The binder covered a surface of elongation factor 1-beta from Pyrobaculum calidifontis made up of an acidic helix, neighbouring loops and β-strands bearing aromatic, aliphatic and charged side chains. All structures and outcomes described here came from computation, and none was measured in the laboratory.

Target sequence: MSAEVALVYRVLPESVEVDVEKLKEAIVNRLAPKYKVDKVEVEEIGFGIKALRFYIRMPESDEYSSDEVEEILRSVEGVGGFELEYFSRLSF

The starting design was an antibody Fv: VH: QVQLVQSGAEVKKPGASVKVSCKAFGYTFTKSWMHWVRQAPGQGLEWVGWIKGRSGGTNYAQKFQGRVTMTRDTSISTAYMELSRLRSDDTAVYYCARTKDYGLDLDIWGQGTMVTVSS VL: DIQMTQSPSSVSASVGDRVTIACRASESILIDLNWYQQRPGKAPQLLIYAANKLGSGVPSRFSGSGSGTDFTLTINSLQPEDFATYYCQQALRVRLTFGGGTKLEIK

This is the structural model for those sequences.
Amino acid sequence: MSAEVALVYRVLPESVEVDVEKLKEAIVNRLAPKYKVDKVEVEEIGFGIKALRFYIRMPESDEYSSDEVEEILRSVEGVGGFELEYFSRLSF
Amino acid sequence: QVQLVQSGAEVKKPGASVKVSCKAFGYTFTKSWMHWVRQAPGQGLEWVGWIKGRSGGTNYAQKFQGRVTMTRDTSISTAYMELSRLRSDDTAVYYCARTKDYGLDLDIWGQGTMVTVSS
Amino acid sequence: DIQMTQSPSSVSASVGDRVTIACRASESILIDLNWYQQRPGKAPQLLIYAANKLGSGVPSRFSGSGSGTDFTLTINSLQPEDFATYYCQQALRVRLTFGGGTKLEIK
Repeated sequence: MSAEVALVYRVLPESVEVDVEKLKEAIVNRLAPKYKVDKVEVEEIGFGIKALRFYIRMPESDEYSSDEVEEILRSVEGVGGFELEYFSRLSF
Repeated sequence: QVQLVQSGAEVKKPGASVKVSCKAFGYTFTKSWMHWVRQAPGQGLEWVGWIKGRSGGTNYAQKFQGRVTMTRDTSISTAYMELSRLRSDDTAVYYCARTKDYGLDLDIWGQGTMVTVSS
Repeated sequence: DIQMTQSPSSVSASVGDRVTIACRASESILIDLNWYQQRPGKAPQLLIYAANKLGSGVPSRFSGSGSGTDFTLTINSLQPEDFATYYCQQALRVRLTFGGGTKLEIK
């Protein structure tokens, strides 16, 4: 099996009106099955805003890229912004 | 085979700008990120930022935010770094170096471009 | 940003010696630590990635170890071409940081 890397993306909804549980589901569904989501954490950042942190696995292979993950994130209604926080070669 | 070739040395006056190029050979430019790392004479390595080959998305070190612009031209597999409002402490060798889309190891480096800022 | 501290800043050694260089991160970087070698007048070259994996074409006399915050680079049986400056780099967060370097000089 090829080695894997972990990506961590922090995603902000475009407004407080966005249902973050629906946003989470939409993002996971659009990433699968190519990009596996190990977990999603909800972060309270204040003023009614919640951020979502996605822990994403992909093979260490030229067929996969963080750019493609970002294209998927941009395509989902309700995404206001996102930031790649880190890579790791440590498998989870 | 796989290599990065940078533009030639530059001499600039304080307040000017410089644009350094880095052309990639032997690999798929759009499946990698290009980093820029500088080294002042006798000093260590200092990360400047990166640009994604495919999307053109960038990330800059805080100390260069507002003075650096990174761009690329995928049709000629070339990355660029432009540094503005130059001052004498910007005198350094500027390297481009690549990571693949799935890691942060700088596995291929350009030869370096000396930028000298003097009055 | 994660700060990387290398020690010593320089070391003198003879051909055939064993040398160990240390790198410490200001917070855990898991195993995501790289080492680079820079010979005088040349660009750096990747030496070790993921704490202990040898880069392409790197001799087996080089080895790396560590995890979390404390990492080491070991050179067994030092060769003339190993007299260079060595840098560590955290590879966890996308804004890269380097250690200050360790210069290895001939005694």

Binder residues are labelled VH or VL and numbered sequentially along each chain, not by an antibody scheme; residues without a chain label belong to the target. Each variant was built on, and compared with, the best design up to that point, called the parent sequence.

The first variant, with tyrosine in place of VH Lys52, lysine in place of VH Arg54 and serine in place of VH Asp101, ranked far worse. In the parent, VH Lys52 had formed salt bridges with Asp67 and Glu70 on the target helix, VH Arg54 had paired with Glu71, and VH Asp101 had rested against Ser65. The variant could not be placed reliably on the target, so its contacts were unknown. Losing a positive charge beside the acidic helix was one plausible cause.

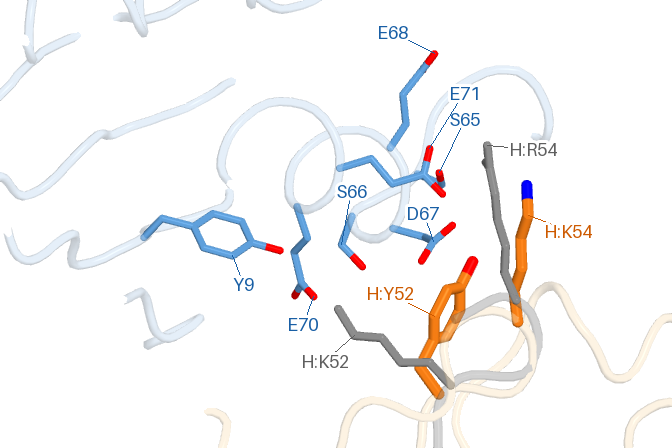
Tyrosine in place of VH Lys52 and lysine in place of VH Arg54 near Asp67, Glu70 and Glu71, with old side chains gray, new ones orange and target residues blue. In every panel, a dashed line is a polar contact in that particular model; the text goes by what most predictions agree on, which may be fewer bonds.

Valine in place of VH Trp33, with glutamine in place of VH Asp101, left the ranking about the same. The small valine lost the tryptophan's packing against Leu84 and Phe87, although VH Trp50 took up both contacts. The glutamine added hydrogen bonds to Ser66 and Asp67, so gains and losses may have balanced.

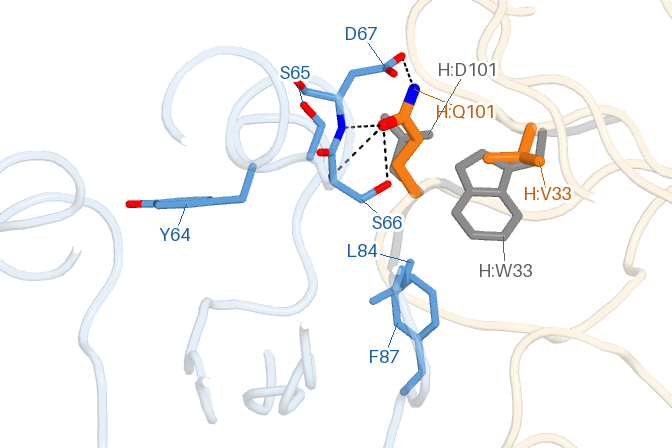
Glutamine in place of VH Asp101 and valine in place of VH Trp33, with target Ser66, Asp67, Leu84 and Phe87.

Isoleucine in place of VH Met34, phenylalanine in place of VH Leu104 and threonine in place of VL Val94 made little difference to predicted binding. VH residue 34 had no stable target contact in either form. The phenylalanine still lay against Phe87 and the threonine against Leu84, suggesting that this hydrophobic patch accepted more than one side-chain shape.

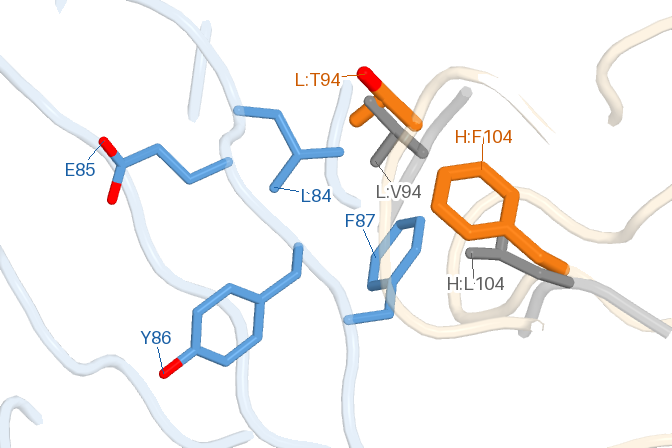
Threonine in place of VL Val94 and phenylalanine in place of VH Leu104, near target Leu84 and Phe87.

A variant with asparagine in place of VH Trp33, glutamine in place of VH Gly103 and valine in place of VL Leu92 ranked worse. The asparagine gave up the packing on Leu84 and Phe87, the valine no longer reached Ser88, and other VL contacts with Arg89 and Leu90 disappeared. A new hydrogen bond from the glutamine to Glu60 apparently did not compensate.

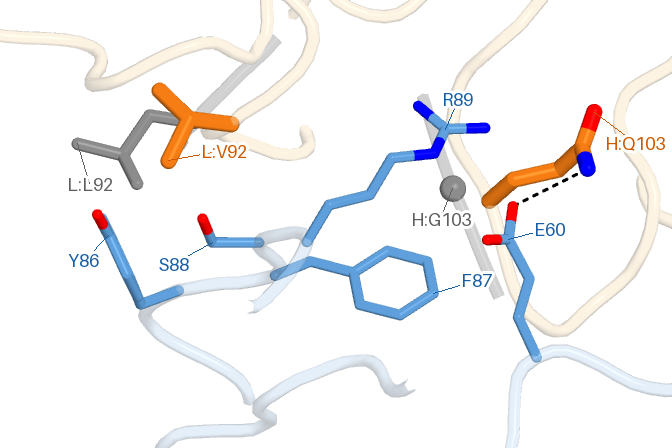
Valine in place of VL Leu92 and glutamine in place of VH Gly103, with target Glu60, Tyr86 and Ser88.

With histidine in place of VH Tyr102, glutamate in place of VH Asp105 and serine in place of VL Asn52, the design ranked level with its parent. The histidine lost contact with Ser61 but hydrogen-bonded to Arg89. The glutamate preserved the salt bridge to Arg89 while approaching the like-charged Glu60, and VL residue 52 had no lasting contact before or after.

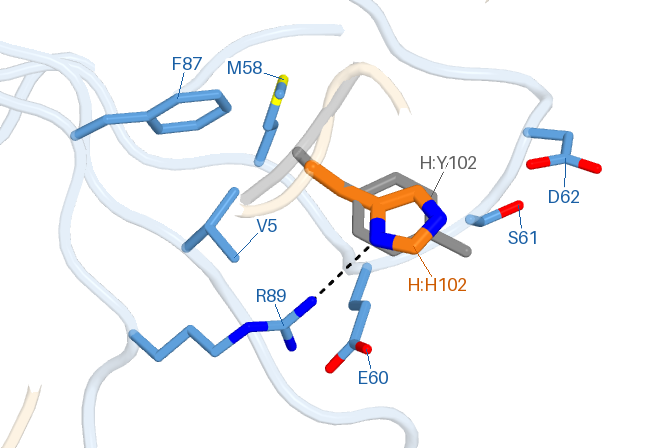
Histidine in place of VH Tyr102, among target Val5, Glu60, Ser61 and Arg89.

Glutamate in place of VH Asp105, this time with tyrosine in place of VL Leu92, was predicted to improve binding, and both mutations entered the parent sequence. The salt bridge to Arg89 persisted. The tyrosine kept the leucine's packing on Tyr86 and Ser88 and its backbone hydrogen bond with Phe87, and also reached target Phe92. The added aromatic contact may have helped, but neither mutation was tested alone.

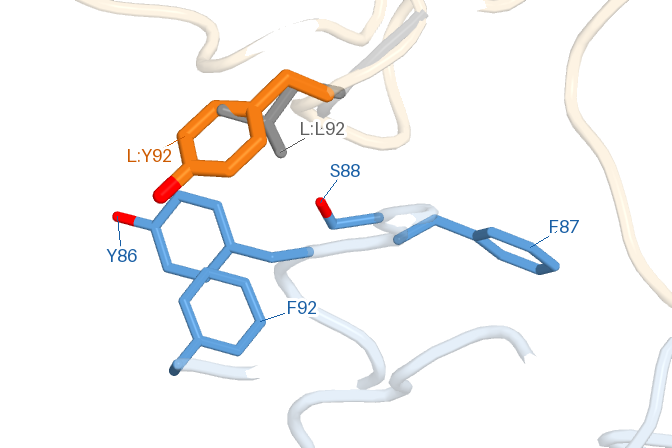
Tyrosine in place of VL Leu92, beside target Tyr86, Phe87, Ser88 and Phe92.

Lysine in place of VH Ser55, with aspartate in place of VL Tyr92, was predicted to impair binding. The lysine exchanged hydrogen bonds to Asp67 for a salt bridge with Glu71. The aspartate held the backbone bond and hydrogen-bonded to Ser88, but lost all the tyrosine's packing. A short, charged side chain probably suited this aromatic surface poorly, although either mutation could have contributed.

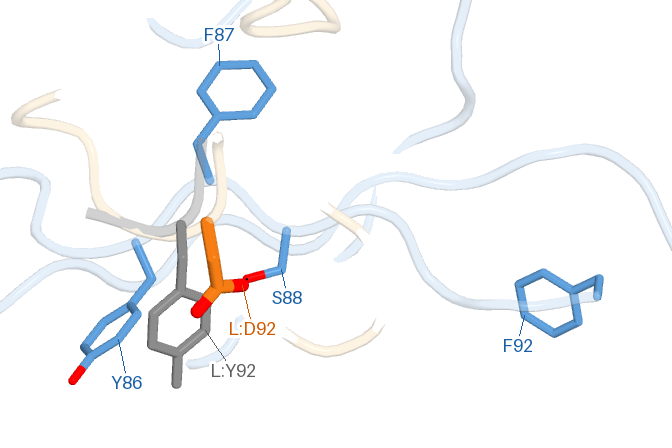
Aspartate in place of VL Tyr92, beside target Tyr86, Ser88 and Phe92.

Glutamine in place of VH Tyr102 and asparagine in place of VL Asp32 together ranked slightly better and were carried forward. The glutamine stayed against Glu60 and traded packing on Ser61 for hydrogen bonds to Asp62 and, through its backbone, Arg89. The asparagine reproduced the aspartate's bonds to Ser88 and the Arg89 backbone. Amides can both donate and accept hydrogen bonds without carrying charge, which may have suited this polar region.

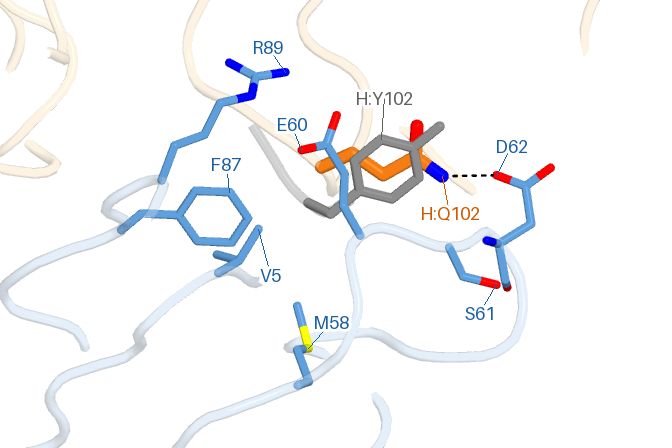
Glutamine in place of VH Tyr102, near target Glu60, Asp62 and Arg89.

The next variant combined arginine in place of VH Gly57, glutamine in place of VH Asp101 and serine in place of VL Arg93; it ranked better and became the parent sequence. Where glycine had made no stable contact, arginine formed a salt bridge with Glu70, packed against Phe82 and bonded to its backbone, despite lying near Arg74. The glutamine lost a hydrogen bond to Ser66 but removed a negative charge beside Asp67. The serine still touched Tyr86 but made no hydrogen bond to it. Better charge matching with the helix was a possible explanation for the combined gain.

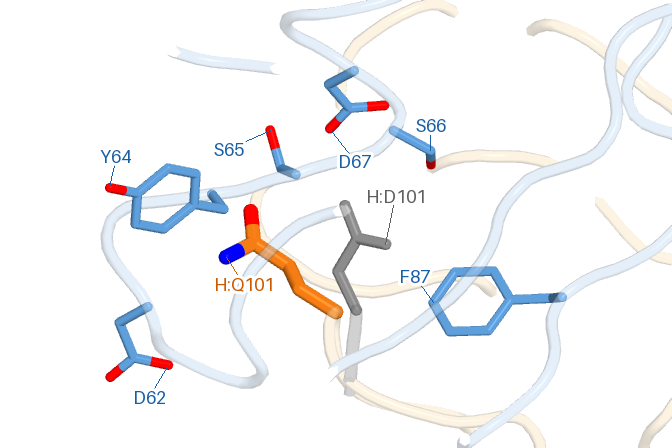
Glutamine in place of VH Asp101, next to target Ser65, Ser66 and Asp67.

Isoleucine in place of VH Met34, arginine in place of VH Lys52 and lysine in place of VH Arg54 were predicted to improve binding slightly, and all were retained. The arginine preserved the bonds to Ser66, Asp67 and Glu70 and added a hydrogen bond to Tyr9, perhaps because its guanidinium group offered more donors. The lysine maintained the salt bridge with Glu71, and the isoleucine did not engage the target.

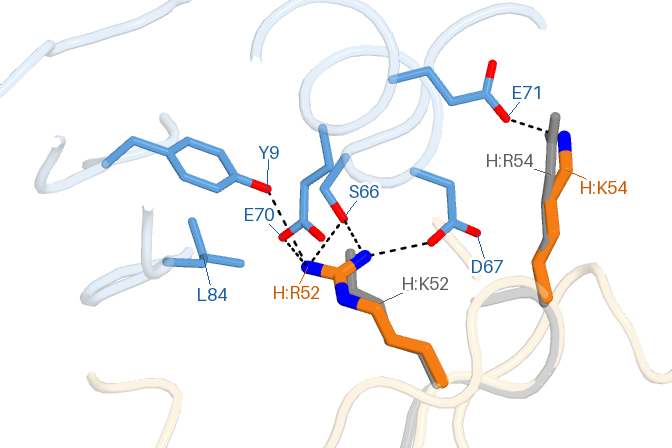
Arginine in place of VH Lys52 and lysine in place of VH Arg54, with target Tyr9, Asp67, Glu70 and Glu71.

Arginine in place of VH Lys54, asparagine in place of VH Gln101 and histidine in place of VH Gln102 scarcely moved the ranking, and the parent sequence stood. Each new residue repeated its predecessor's contacts, including the salt bridge to Glu71, the packing on Ser65 and the hydrogen bond to Asp62, respectively. The histidine also touched Ser61.

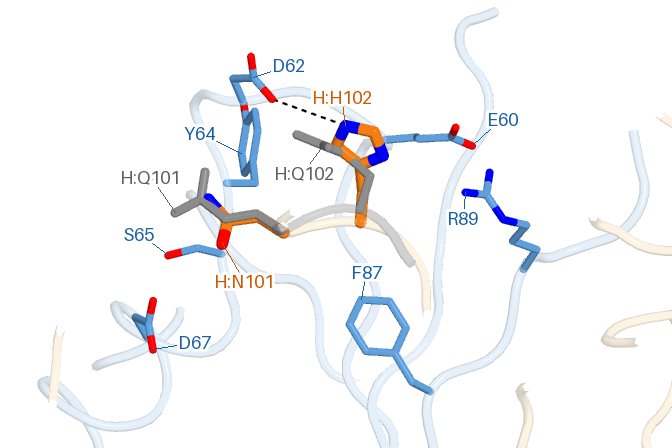
Histidine in place of VH Gln102 and asparagine in place of VH Gln101, near target Glu60, Asp62 and Ser65.

A variant carrying histidine in place of VH Arg57 and leucine in place of VL Tyr92 ranked about the same. The histidine replaced the Glu70 salt bridge with a hydrogen bond and lost Phe82. The leucine covered Tyr86 and Ser88 and reached target Phe92, which the tyrosine no longer contacted in this parent, suggesting that a ring was not required there.

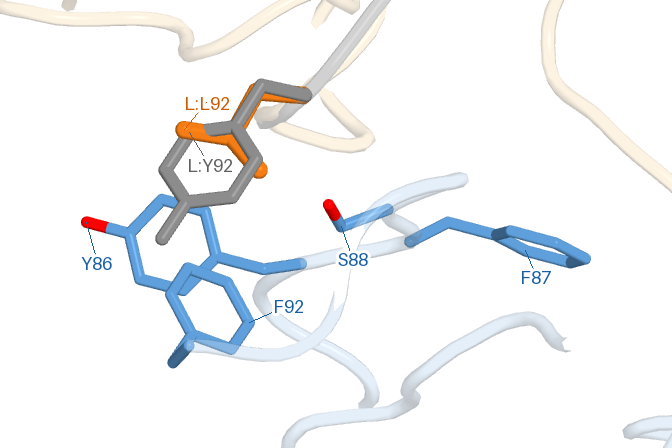
Leucine in place of VL Tyr92, beside target Tyr86, Ser88 and Phe92.

Leucine in place of each of VH Gln102, VL Ile31 and VL Ala91 was predicted to impair binding severely. VH Leu102 packed against Met58, Glu60 and Ser61 but lacked the hydrogen bonds to Asp62 and Arg89. VL Leu31 lost the packing on Arg89, while VL Leu91, like the alanine, only grazed Phe87. A backbone bond between VL Val94 and Glu85 also disappeared. A wholly nonpolar residue against the acidic loop, or displacement of the VL loops, could have been responsible.

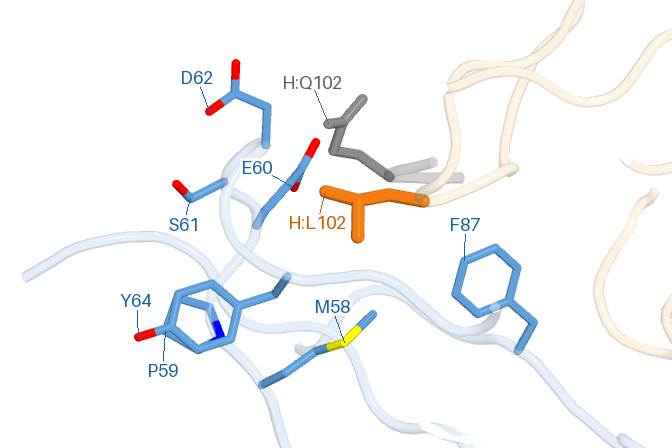
Leucine in place of VH Gln102, among target Met58, Glu60, Ser61 and Asp62.

With serine in place of VL Asn32 and tryptophan in place of VL Tyr49, the design ranked worse. The serine only brushed Ser88 and Arg89, where asparagine had hydrogen-bonded to both, whereas the tryptophan lay against Arg89 as tyrosine had. The shorter reach of serine was the likelier cause, although the mutations were not separated.

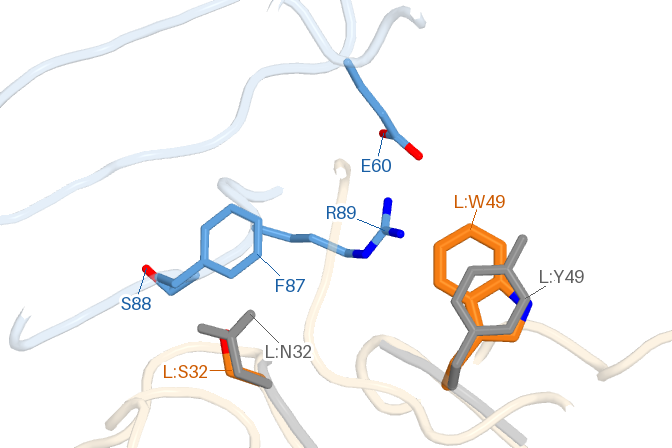
Serine in place of VL Asn32 and tryptophan in place of VL Tyr49, near target Ser88 and Arg89.

Glycine in place of VH Arg57, aspartate in place of VL Asn32 and leucine in place of VL Tyr92 left predicted binding essentially unchanged. Both VL residues maintained the existing strand contacts, but glycine lost those with Glu70 and Phe82. Either the arginine mattered less than its contacts implied, or new VL packing on target Leu90 and Phe92 offset its removal.

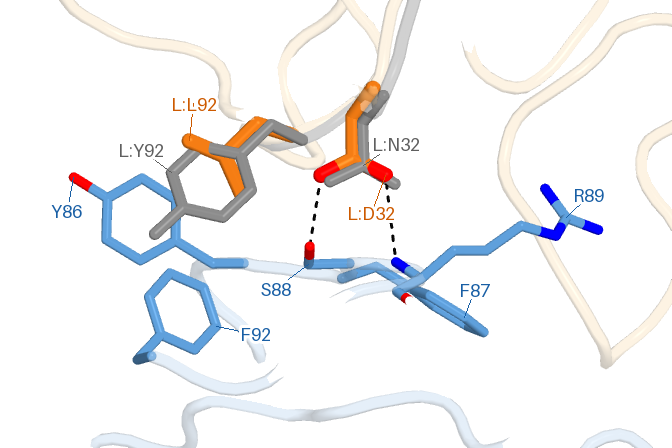
Leucine in place of VL Tyr92 and aspartate in place of VL Asn32, with target Tyr86, Ser88 and Arg89.

Glycine in place of VH Arg57, tyrosine in place of VH Gln102 and leucine in place of VL Tyr92 ranked on a par with the parent and were not adopted. The arginine's contacts were again lost, and leucine matched the contacts at VL position 92. VH Tyr102 packed along Glu60, Ser61 and Asp62 without the glutamine's hydrogen bonds, while VH Gln101 gained bonds to the backbone of Asp62 and Tyr64, possibly in compensation.

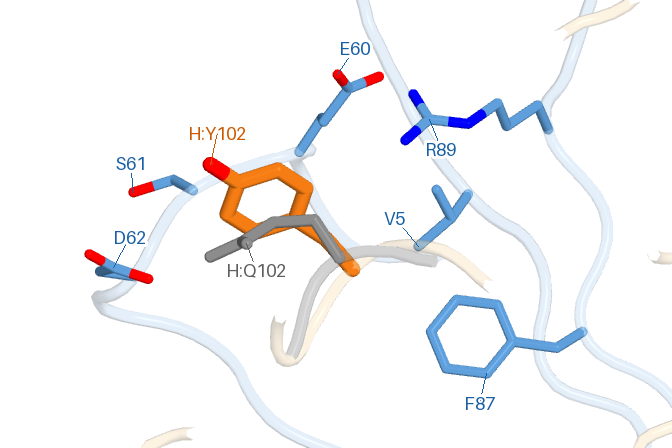
Tyrosine in place of VH Gln102, near target Glu60, Ser61 and Asp62.

The best design overall came from the tenth variant and ranked far better than the start, with a confidently predicted interface. It carried Ile34, Arg52, Lys54, Arg57, Gln101, Gln102 and Glu105 in VH, and Asn32, Tyr92 and Ser93 in VL.

Final sequence: VH: QVQLVQSGAEVKKPGASVKVSCKAFGYTFTKSWIHWVRQAPGQGLEWVGWIRGKSGRTNYAQKFQGRVTMTRDTSISTAYMELSRLRSDDTAVYYCARTKQQGLELDIWGQGTMVTVSS VL: DIQMTQSPSSVSASVGDRVTIACRASESILINLNWYQQRPGKAPQLLIYAANKLGSGVPSRFSGSGSGTDFTLTINSLQPEDFATYYCQQAYSVRLTFGGGTKLEIK

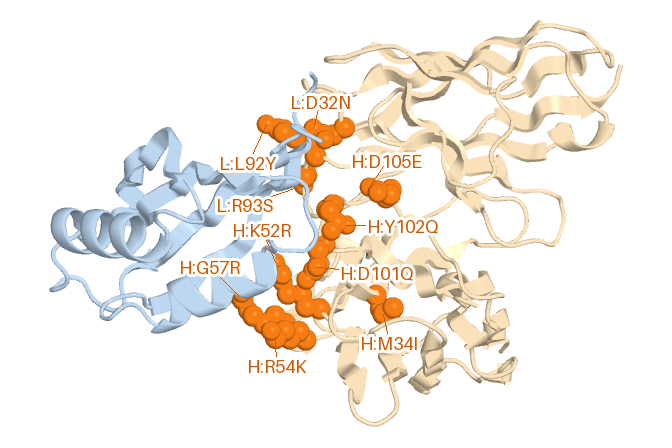
The whole final complex, with the target pale blue, the binder pale orange and side chains that differ from the start as orange spheres.

Against the acidic helix, the predictions favored lysine or arginine at VH 52 and 54, paired with Asp67, Glu70 and Glu71, and a neutral amide at VH 101. Arginine at VH 57 added contacts but appeared dispensable. Beside the loop from Glu60 to Asp62, they favored a side chain with a polar group at VH 102, whether glutamine, histidine or tyrosine.

Along the strand, the favored designs covered Leu84 and Phe87 with hydrophobic residues at VH 33 and 104, and paired backbones with the target through VL 92 and 94. They placed tyrosine or leucine at VL 92 against Tyr86 and Ser88, asparagine or aspartate at VL 32 to bond with Ser88 and Arg89, and an acidic residue at VH 105 opposite Arg89. Because mutations were always tested in groups, the changes to avoid remained inferences: loss of the positive charge at VH 52, asparagine at VH 33, short side chains at VL 32 or 92, and the combined leucines at VH 102, VL 31 and VL 91.